Mutating a minibinder against a VapC toxin

The target is a bacterial VapC family toxin from a type II toxin-antitoxin system.

Target sequence: MKQKVYIETSVVSYLSGRLSRDIVIVGRQEITRGIWPLLIERFDCYISALVREEVERGDPDAAGSRLAALAGMTALAISDEARDLAKAMIRNRLMPPRFAEDALHIAIAAVNGMDYVLTWNFRHINNVQIKVKIESFLESYGYEPPLVCSPEELFGEWP

Starting binder: QTAREELERLFRSMSKEEKESFLARSEKSIERFEKAVAETGSEGGKYLLAFMEEMYAKLKEMYQ

Folding the sequences together gives this model.
Amino acid sequence: MKQKVYIETSVVSYLSGRLSRDIVIVGRQEITRGIWPLLIERFDCYISALVREEVERGDPDAAGSRLAALAGMTALAISDEARDLAKAMIRNRLMPPRFAEDALHIAIAAVNGMDYVLTWNFRHINNVQIKVKIESFLESYGYEPPLVCSPEELFGEWP
Amino acid sequence: QTAREELERLFRSMSKEEKESFLARSEKSIERFEKAVAETGSEGGKYLLAFMEEMYAKLKEMYQ
Repeated sequence: MKQKVYIETSVVSYLSGRLSRDIVIVGRQEITRGIWPLLIERFDCYISALVREEVERGDPDAAGSRLAALAGMTALAISDEARDLAKAMIRNRLMPPRFAEDALHIAIAAVNGMDYVLTWNFRHINNVQIKVKIESFLESYGYEPPLVCSPEELFGEWP
Repeated sequence: QTAREELERLFRSMSKEEKESFLARSEKSIERFEKAVAETGSEGGKYLLAFMEEMYAKLKEMYQ
């Protein structure tokens, strides 16, 4: 049985569109584009209504191609359970309120039993201690916490 | 077709001032990223850093 990966919006954004003039972003675009076929082949890939909304809200020149790349994927609903869990994460100070959408991504993934959250965007939680706090919190609410990772983390450990 | 090949083509099309600006910004971004990788110990971050350093060195060679 394939592991389940929740693909967060930043990964989709780097998949297609204009090449950045920021060398860090170019590196992320390179990695994302290179691993995409392997990701689709090796995992059961999911997005959510939140991801779809964020892609539609983004660069209009790229939205069509990004949405087309996602066409065959199951889009998880933004359930009341996920909304309540995300609010609890903010209330318990796991993230500042300005990152409420990031909390919602994690909550959607946890509620739906995802094994991974794949993202480039969670720089504020790309610290081991913060990740441990989030995992402990989700466990205390009865959820098996997904592993939050970046594309190079997911595939850098796979030859 | 790779992002590397696209970046090389983009860089060649830049004016002298744009090339200098890109190299300066890239150097600063690499320095900040290197510090972040050292603080987190991220293995994936080390891979991305190596890519950025390789690409920066290539572009600097092309500029000279």

All structures and binding effects here are computed predictions, not measurements.

We begin with L10→F in the binder's first helix, where the leucine rests against target R21. The modelled interface deteriorates. Phenylalanine still meets R21, but binder R25 loses its hydrogen bond to that residue's backbone and binder F51 leaves target V26, so the ring may be shifting the fit. The starting binder remains our working design.

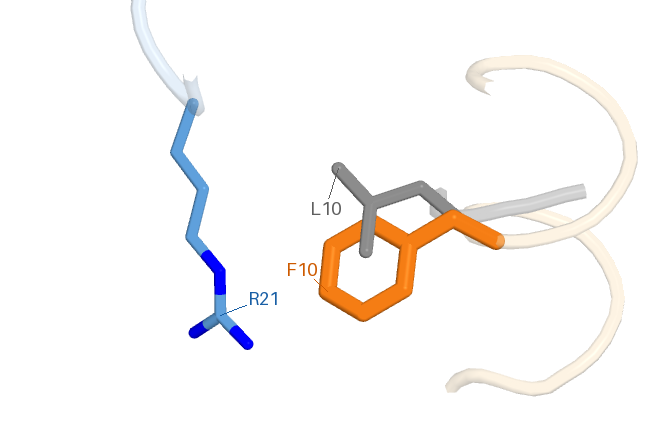
L10→F beside target R21, with the old side chain gray, the new one orange and the target's residues blue. Each close-up shows one of several predicted models, with close polar atoms joined by dashes; some don't hold up in repeat predictions, and the text doesn't count them.

The next design combines S26→A, F33→L and M55→L. The serine lies against target I23, the methionine grazes it, and the phenylalanine has no steady partner. The predicted effect is negative. Binder A26 and L55 both meet I23, but the same R25 and F51 contacts disappear, perhaps outweighing the added hydrophobic packing.

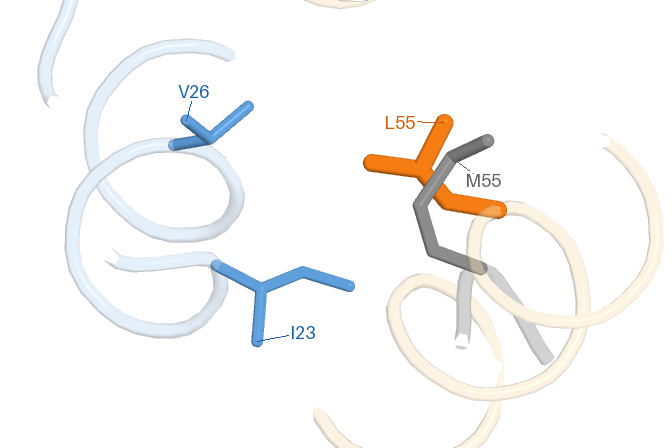
M55→L with target I23 and V26.

Now take F51→Y, in the third helix, where the ring covers target V26, G27 and E30. This mutation is expected to reduce affinity. Tyrosine hydrogen-bonds to E30 but leaves V26, suggesting that a polar bond is a poor exchange for nonpolar contact here.

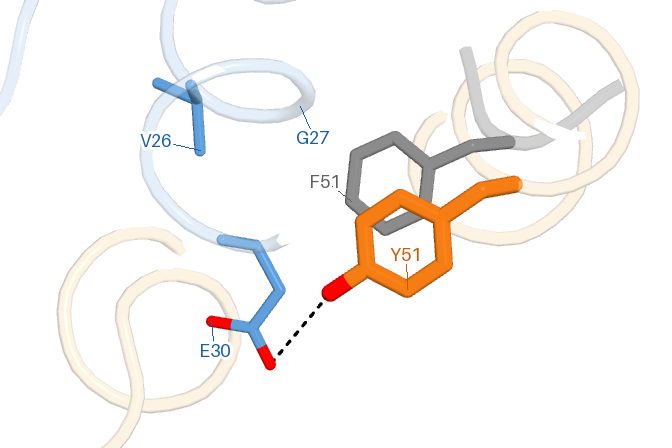
F51→Y with target V26, G27 and E30.

A3→V and L7→F, in the first helix, come with K35→R. The alanine touches target E30 and bonds to it through the backbone, the leucine sits on target L19 and V26, and the lysine has no regular contact. The modelled interface improves. Valine gives up the bond but adds L19, and phenylalanine keeps the leucine's partners, while arginine stays unengaged. Larger hydrophobic groups plausibly cover this patch more fully, though no mutation is tested alone. This becomes the working design.

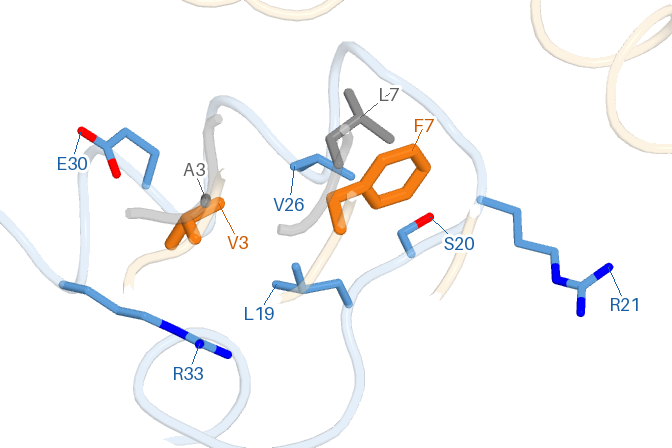
A3→V and L7→F with target L19, V26 and E30.

Next come R4→K, E43→A and Y47→K. The arginine has no stable partner, the glutamate brushes target G156, and the tyrosine touches target I31 and hydrogen-bonds to target E30. Predicted affinity is essentially unchanged. Binder K47 turns to target W158, contacting it and bonding to its backbone, which may offset the losses. We keep the working design.

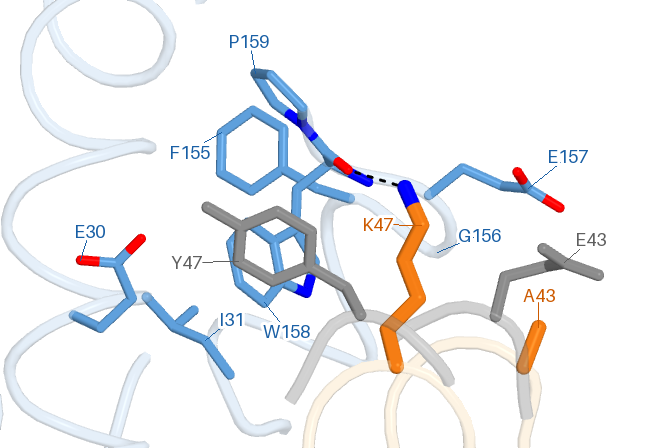
Y47→K and E43→A with target E30, I31, G156 and W158.

Consider F7→V, M14→E and L48→F. The original residues contact target L19 and V26, R21, and G27 and I31, respectively. The predicted effect is strongly negative. Binder E14 forms a salt bridge with R21 and F48 adds target V24 and R28, but binder E6 loses its salt bridge to target R33. Valine may be too small at position 7, or the new ring too bulky at 48.

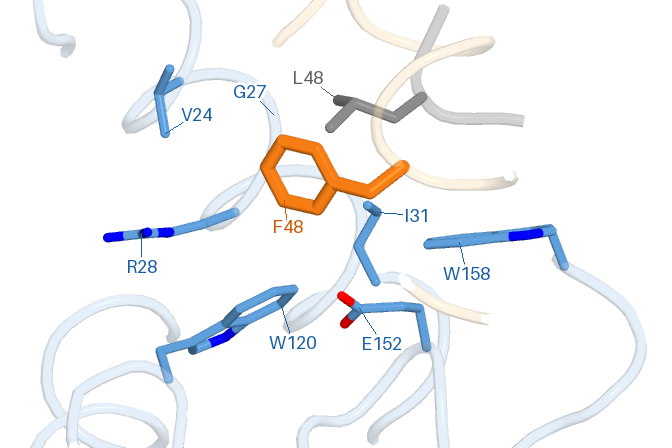
L48→F with target V24, G27, R28 and I31.

Another design makes F7→W, S29→M and Y47→I. Besides the ring on target L19 and V26, it replaces a serine skimming target I23 and V24 and the tyrosine at target E30 and I31. The modelled interface deteriorates sharply. No reliable binding arrangement emerges, so crowding by tryptophan is only a guess.

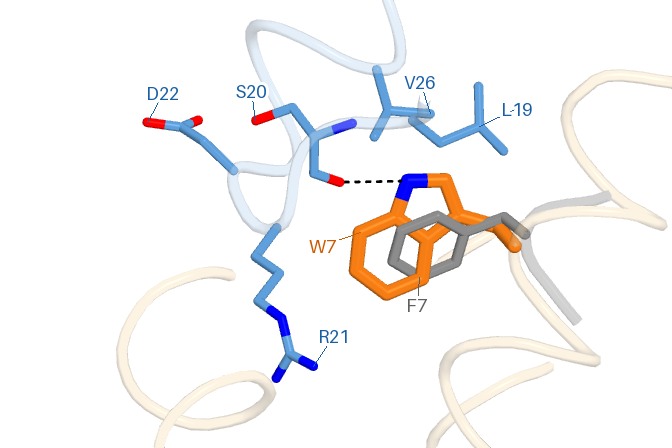
F7→W with target L19 and V26.

E43→P changes a binder loop residue that only brushes target G156. It is expected to enhance affinity, and we carry it forward. Proline makes just a glancing contact with target E157, so contacts do not explain the gain. It may stiffen the loop, or help by removing negative charge near an acidic stretch, although alanine here brought no net gain in a combined design.

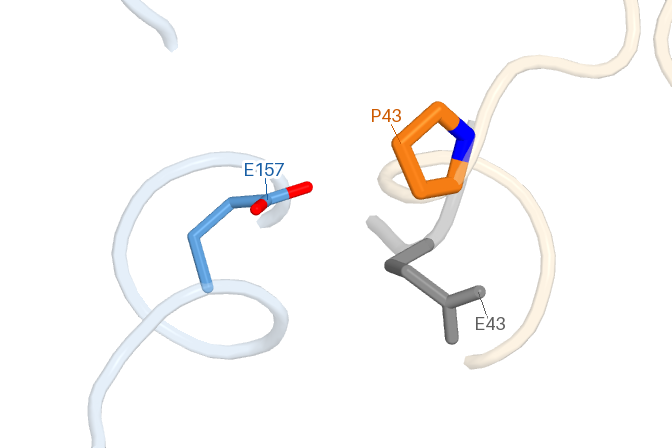
E43→P near target E157, with the old binder overlaid on the new pose.

With E6→D, L48→I and F51→V, we alter a glutamate on target L19 and the pair of side chains covering target V26, G27, E30 and I31. Predicted affinity falls steeply, and the binder cannot be placed with confidence. Isoleucine and valine branch close to the backbone and may fit poorly against the target helix.

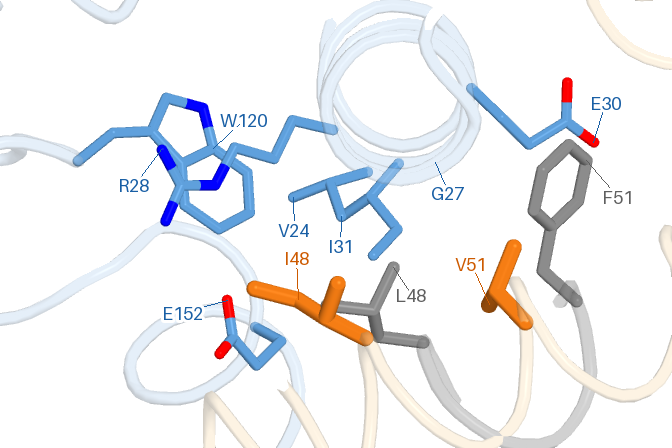
L48→I and F51→V with target G27, E30 and I31.

F7→E, F51→Y and Y56→A change both rings that meet target V26, plus a tyrosine at the edge of target I23. Here the predicted effect is large and negative. The docking is uncertain, but putting a charge against the hydrophobic L19 and V26 would probably be costly.

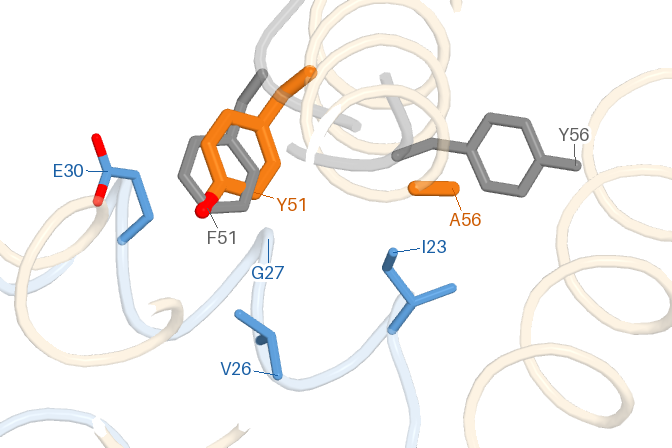
F51→Y and Y56→A with target I23, V26, G27 and E30.

We turn to F7→L, M14→I and M55→Y, replacing residues that rest on target L19 and V26, R21, and I23, respectively. The modelled interface deteriorates markedly. Leucine and isoleucine hardly reach their partners, tyrosine holds no steady contact, and binder F22 comes off I23. Packing seems to loosen across the site.

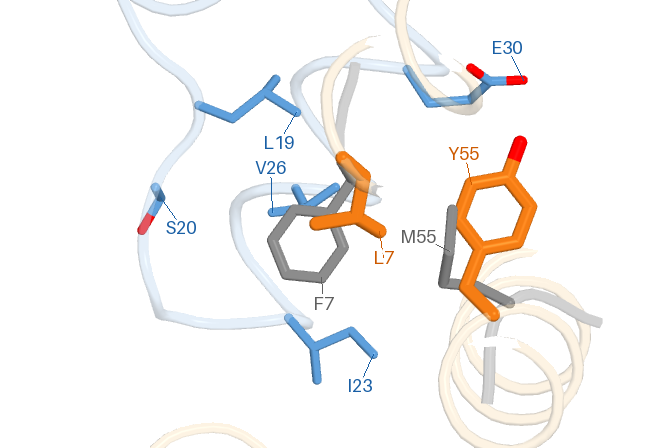
F7→L and M55→Y with target L19, I23 and V26.

In V3→A, T40→S and G45→D, the valine touches target L19 and E30, the threonine has no lasting contact, and the glycine grazes target E152. Together they are expected to reduce affinity. Alanine regains its backbone bond to E30 but loses L19. Aspartate bonds to E152 through the backbone while bringing like charges together. Either lost packing or repulsion could be responsible.

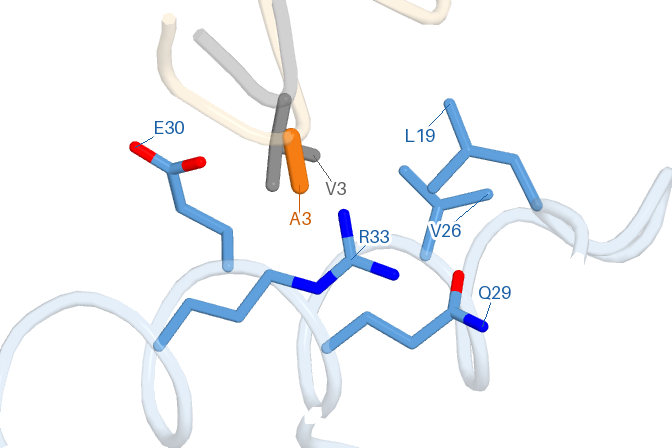
V3→A with target L19 and E30.

The following design carries E6→Q, E18→Y and G44→F. Binder E6 touches target L19, E18 forms a salt bridge with target R21, and G44 skims target E152 and E153. The predicted effect is heavily negative. Phenylalanine gains contact with target E152, E157 and W158, but tyrosine cannot keep the salt bridge, and binder M14 and R25 also let go of R21. Those losses probably outweigh the gains.

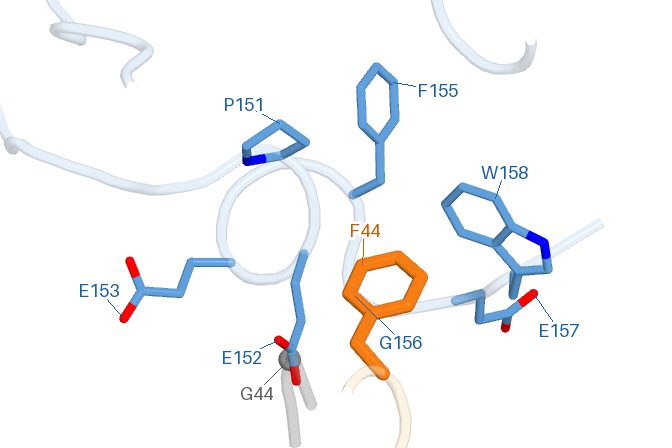
G44→F with target E152, E153, E157 and W158.

Now we try S29→D, G45→H and Y47→H. The serine lightly touches target I23 and V24, the glycine grazes target E152, and the tyrosine lies on target I31. The modelled interface improves, giving us a new working design. Binder H47 contacts target E152 and G156, with backbone-mediated hydrogen bonds to both, and binder K46 also bonds to E152 through the backbone. Binder D29 and F33 settle on V24, although D29 sits near the like-charged target D22. Anchoring the start of the third helix may explain the gain, but the mutations share the credit.

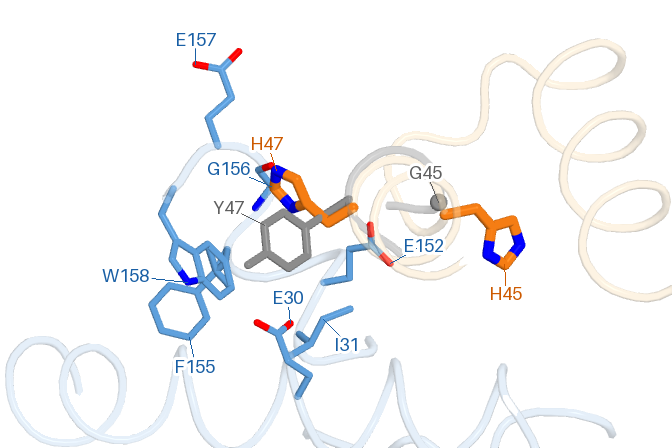
Y47→H and G45→H with target I31, E152 and G156.

H47→K replaces that histidine at target E152 and G156. The predicted effect is neutral. Lysine trades G156 for target W158 and keeps the backbone bond to E152, suggesting that this bond matters more than the particular side chain. Histidine stays.

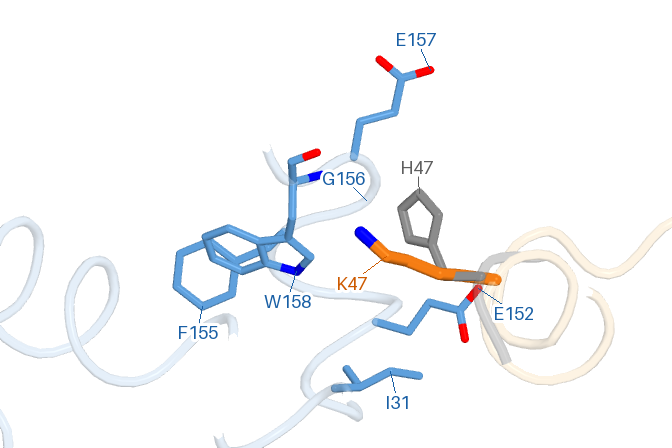
H47→K with target E152, G156 and W158.

R4→S, F51→Y and M52→F change an arginine grazing target E30, the ring on target V26, G27 and E30, and a methionine on target I23 and V24. A large drop in affinity is predicted, with no trustworthy placement of the binder. Tyrosine at 51 was already unfavorable alone, and a rigid ring at 52 may fit less readily than flexible methionine.

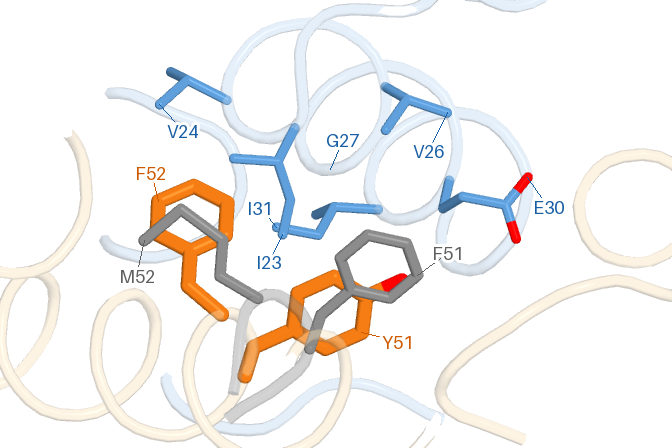
F51→Y and M52→F with target I23, V24, V26, G27 and E30.

G44→E alters the loop glycine that skims target E152 and E153. The modelled interface holds about steady. Glutamate approaches the like-charged E153 while binder H47 gains target W158. These effects may cancel, and we retain glycine.

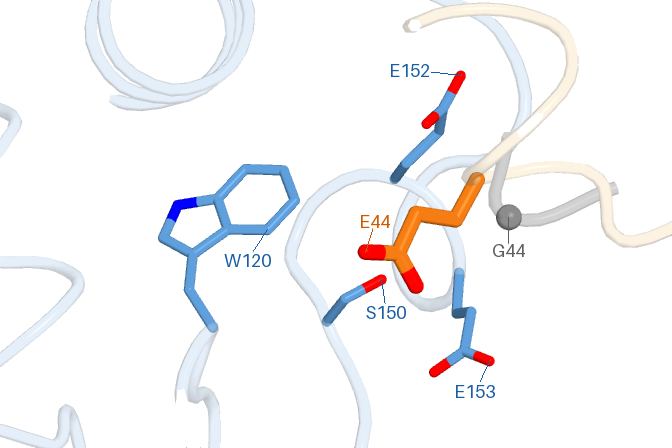
G44→E with target E152 and E153.

Take R9→V, I30→V and L48→Q. Of the old residues, only the leucine has steady contacts, lying on target G27, R28 and I31 with a backbone bond to target E152. Expected affinity barely moves, so the working design stands. Glutamine keeps G27 and the E152 bond, and its hydrogen bonds to the backbone of target V24 and R28 may compensate for lost packing.

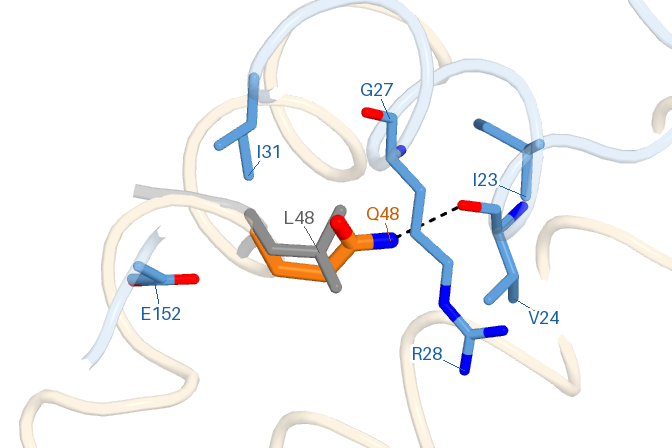
L48→Q with target V24, G27, R28, I31 and E152.

The best design overall carries A3→V, L7→F, S29→D, K35→R, E43→P, G45→H and Y47→H. It has a confidently modelled interface and is predicted to bind far better than the starting binder.

Final binder: QTVREEFERLFRSMSKEEKESFLARSEKDIERFERAVAETGSPGHKHLLAFMEEMYAKLKEMYQ

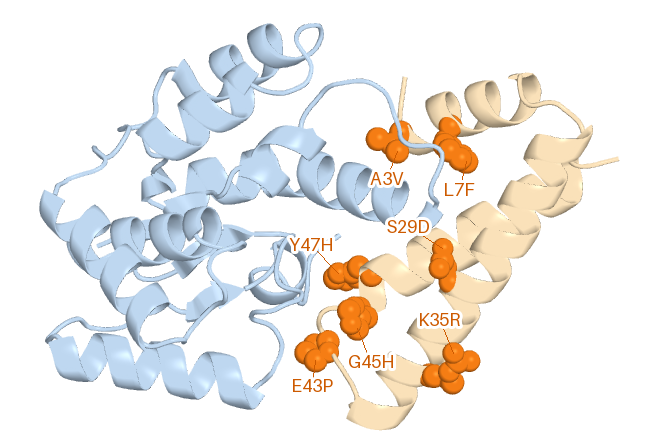
The final complex, with the target pale blue, the binder pale orange and side chains that differ from the start as orange spheres.

So what does this target want? The predictions favor hydrophobic cover over target L19, I23, V24 and V26, supplied by binder V3, F7, F22, F33, F51, M52 and M55. Around target R21, they favor L10 and M14 for packing, E18 for a salt bridge and R25 for a bond to the backbone. At the start of the third helix, they favor backbone bonds from binder positions 46 to 48 to target E152, with proline at 43 in the preceding loop. There is some freedom here, with histidine or lysine at 47 and leucine or glutamine at 48.

The predictions argue against phenylalanine at binder position 10 and tyrosine at 51, each tested alone. They also discourage replacing F7 or disturbing the contacts around target R21, though much of that evidence comes from combined mutations.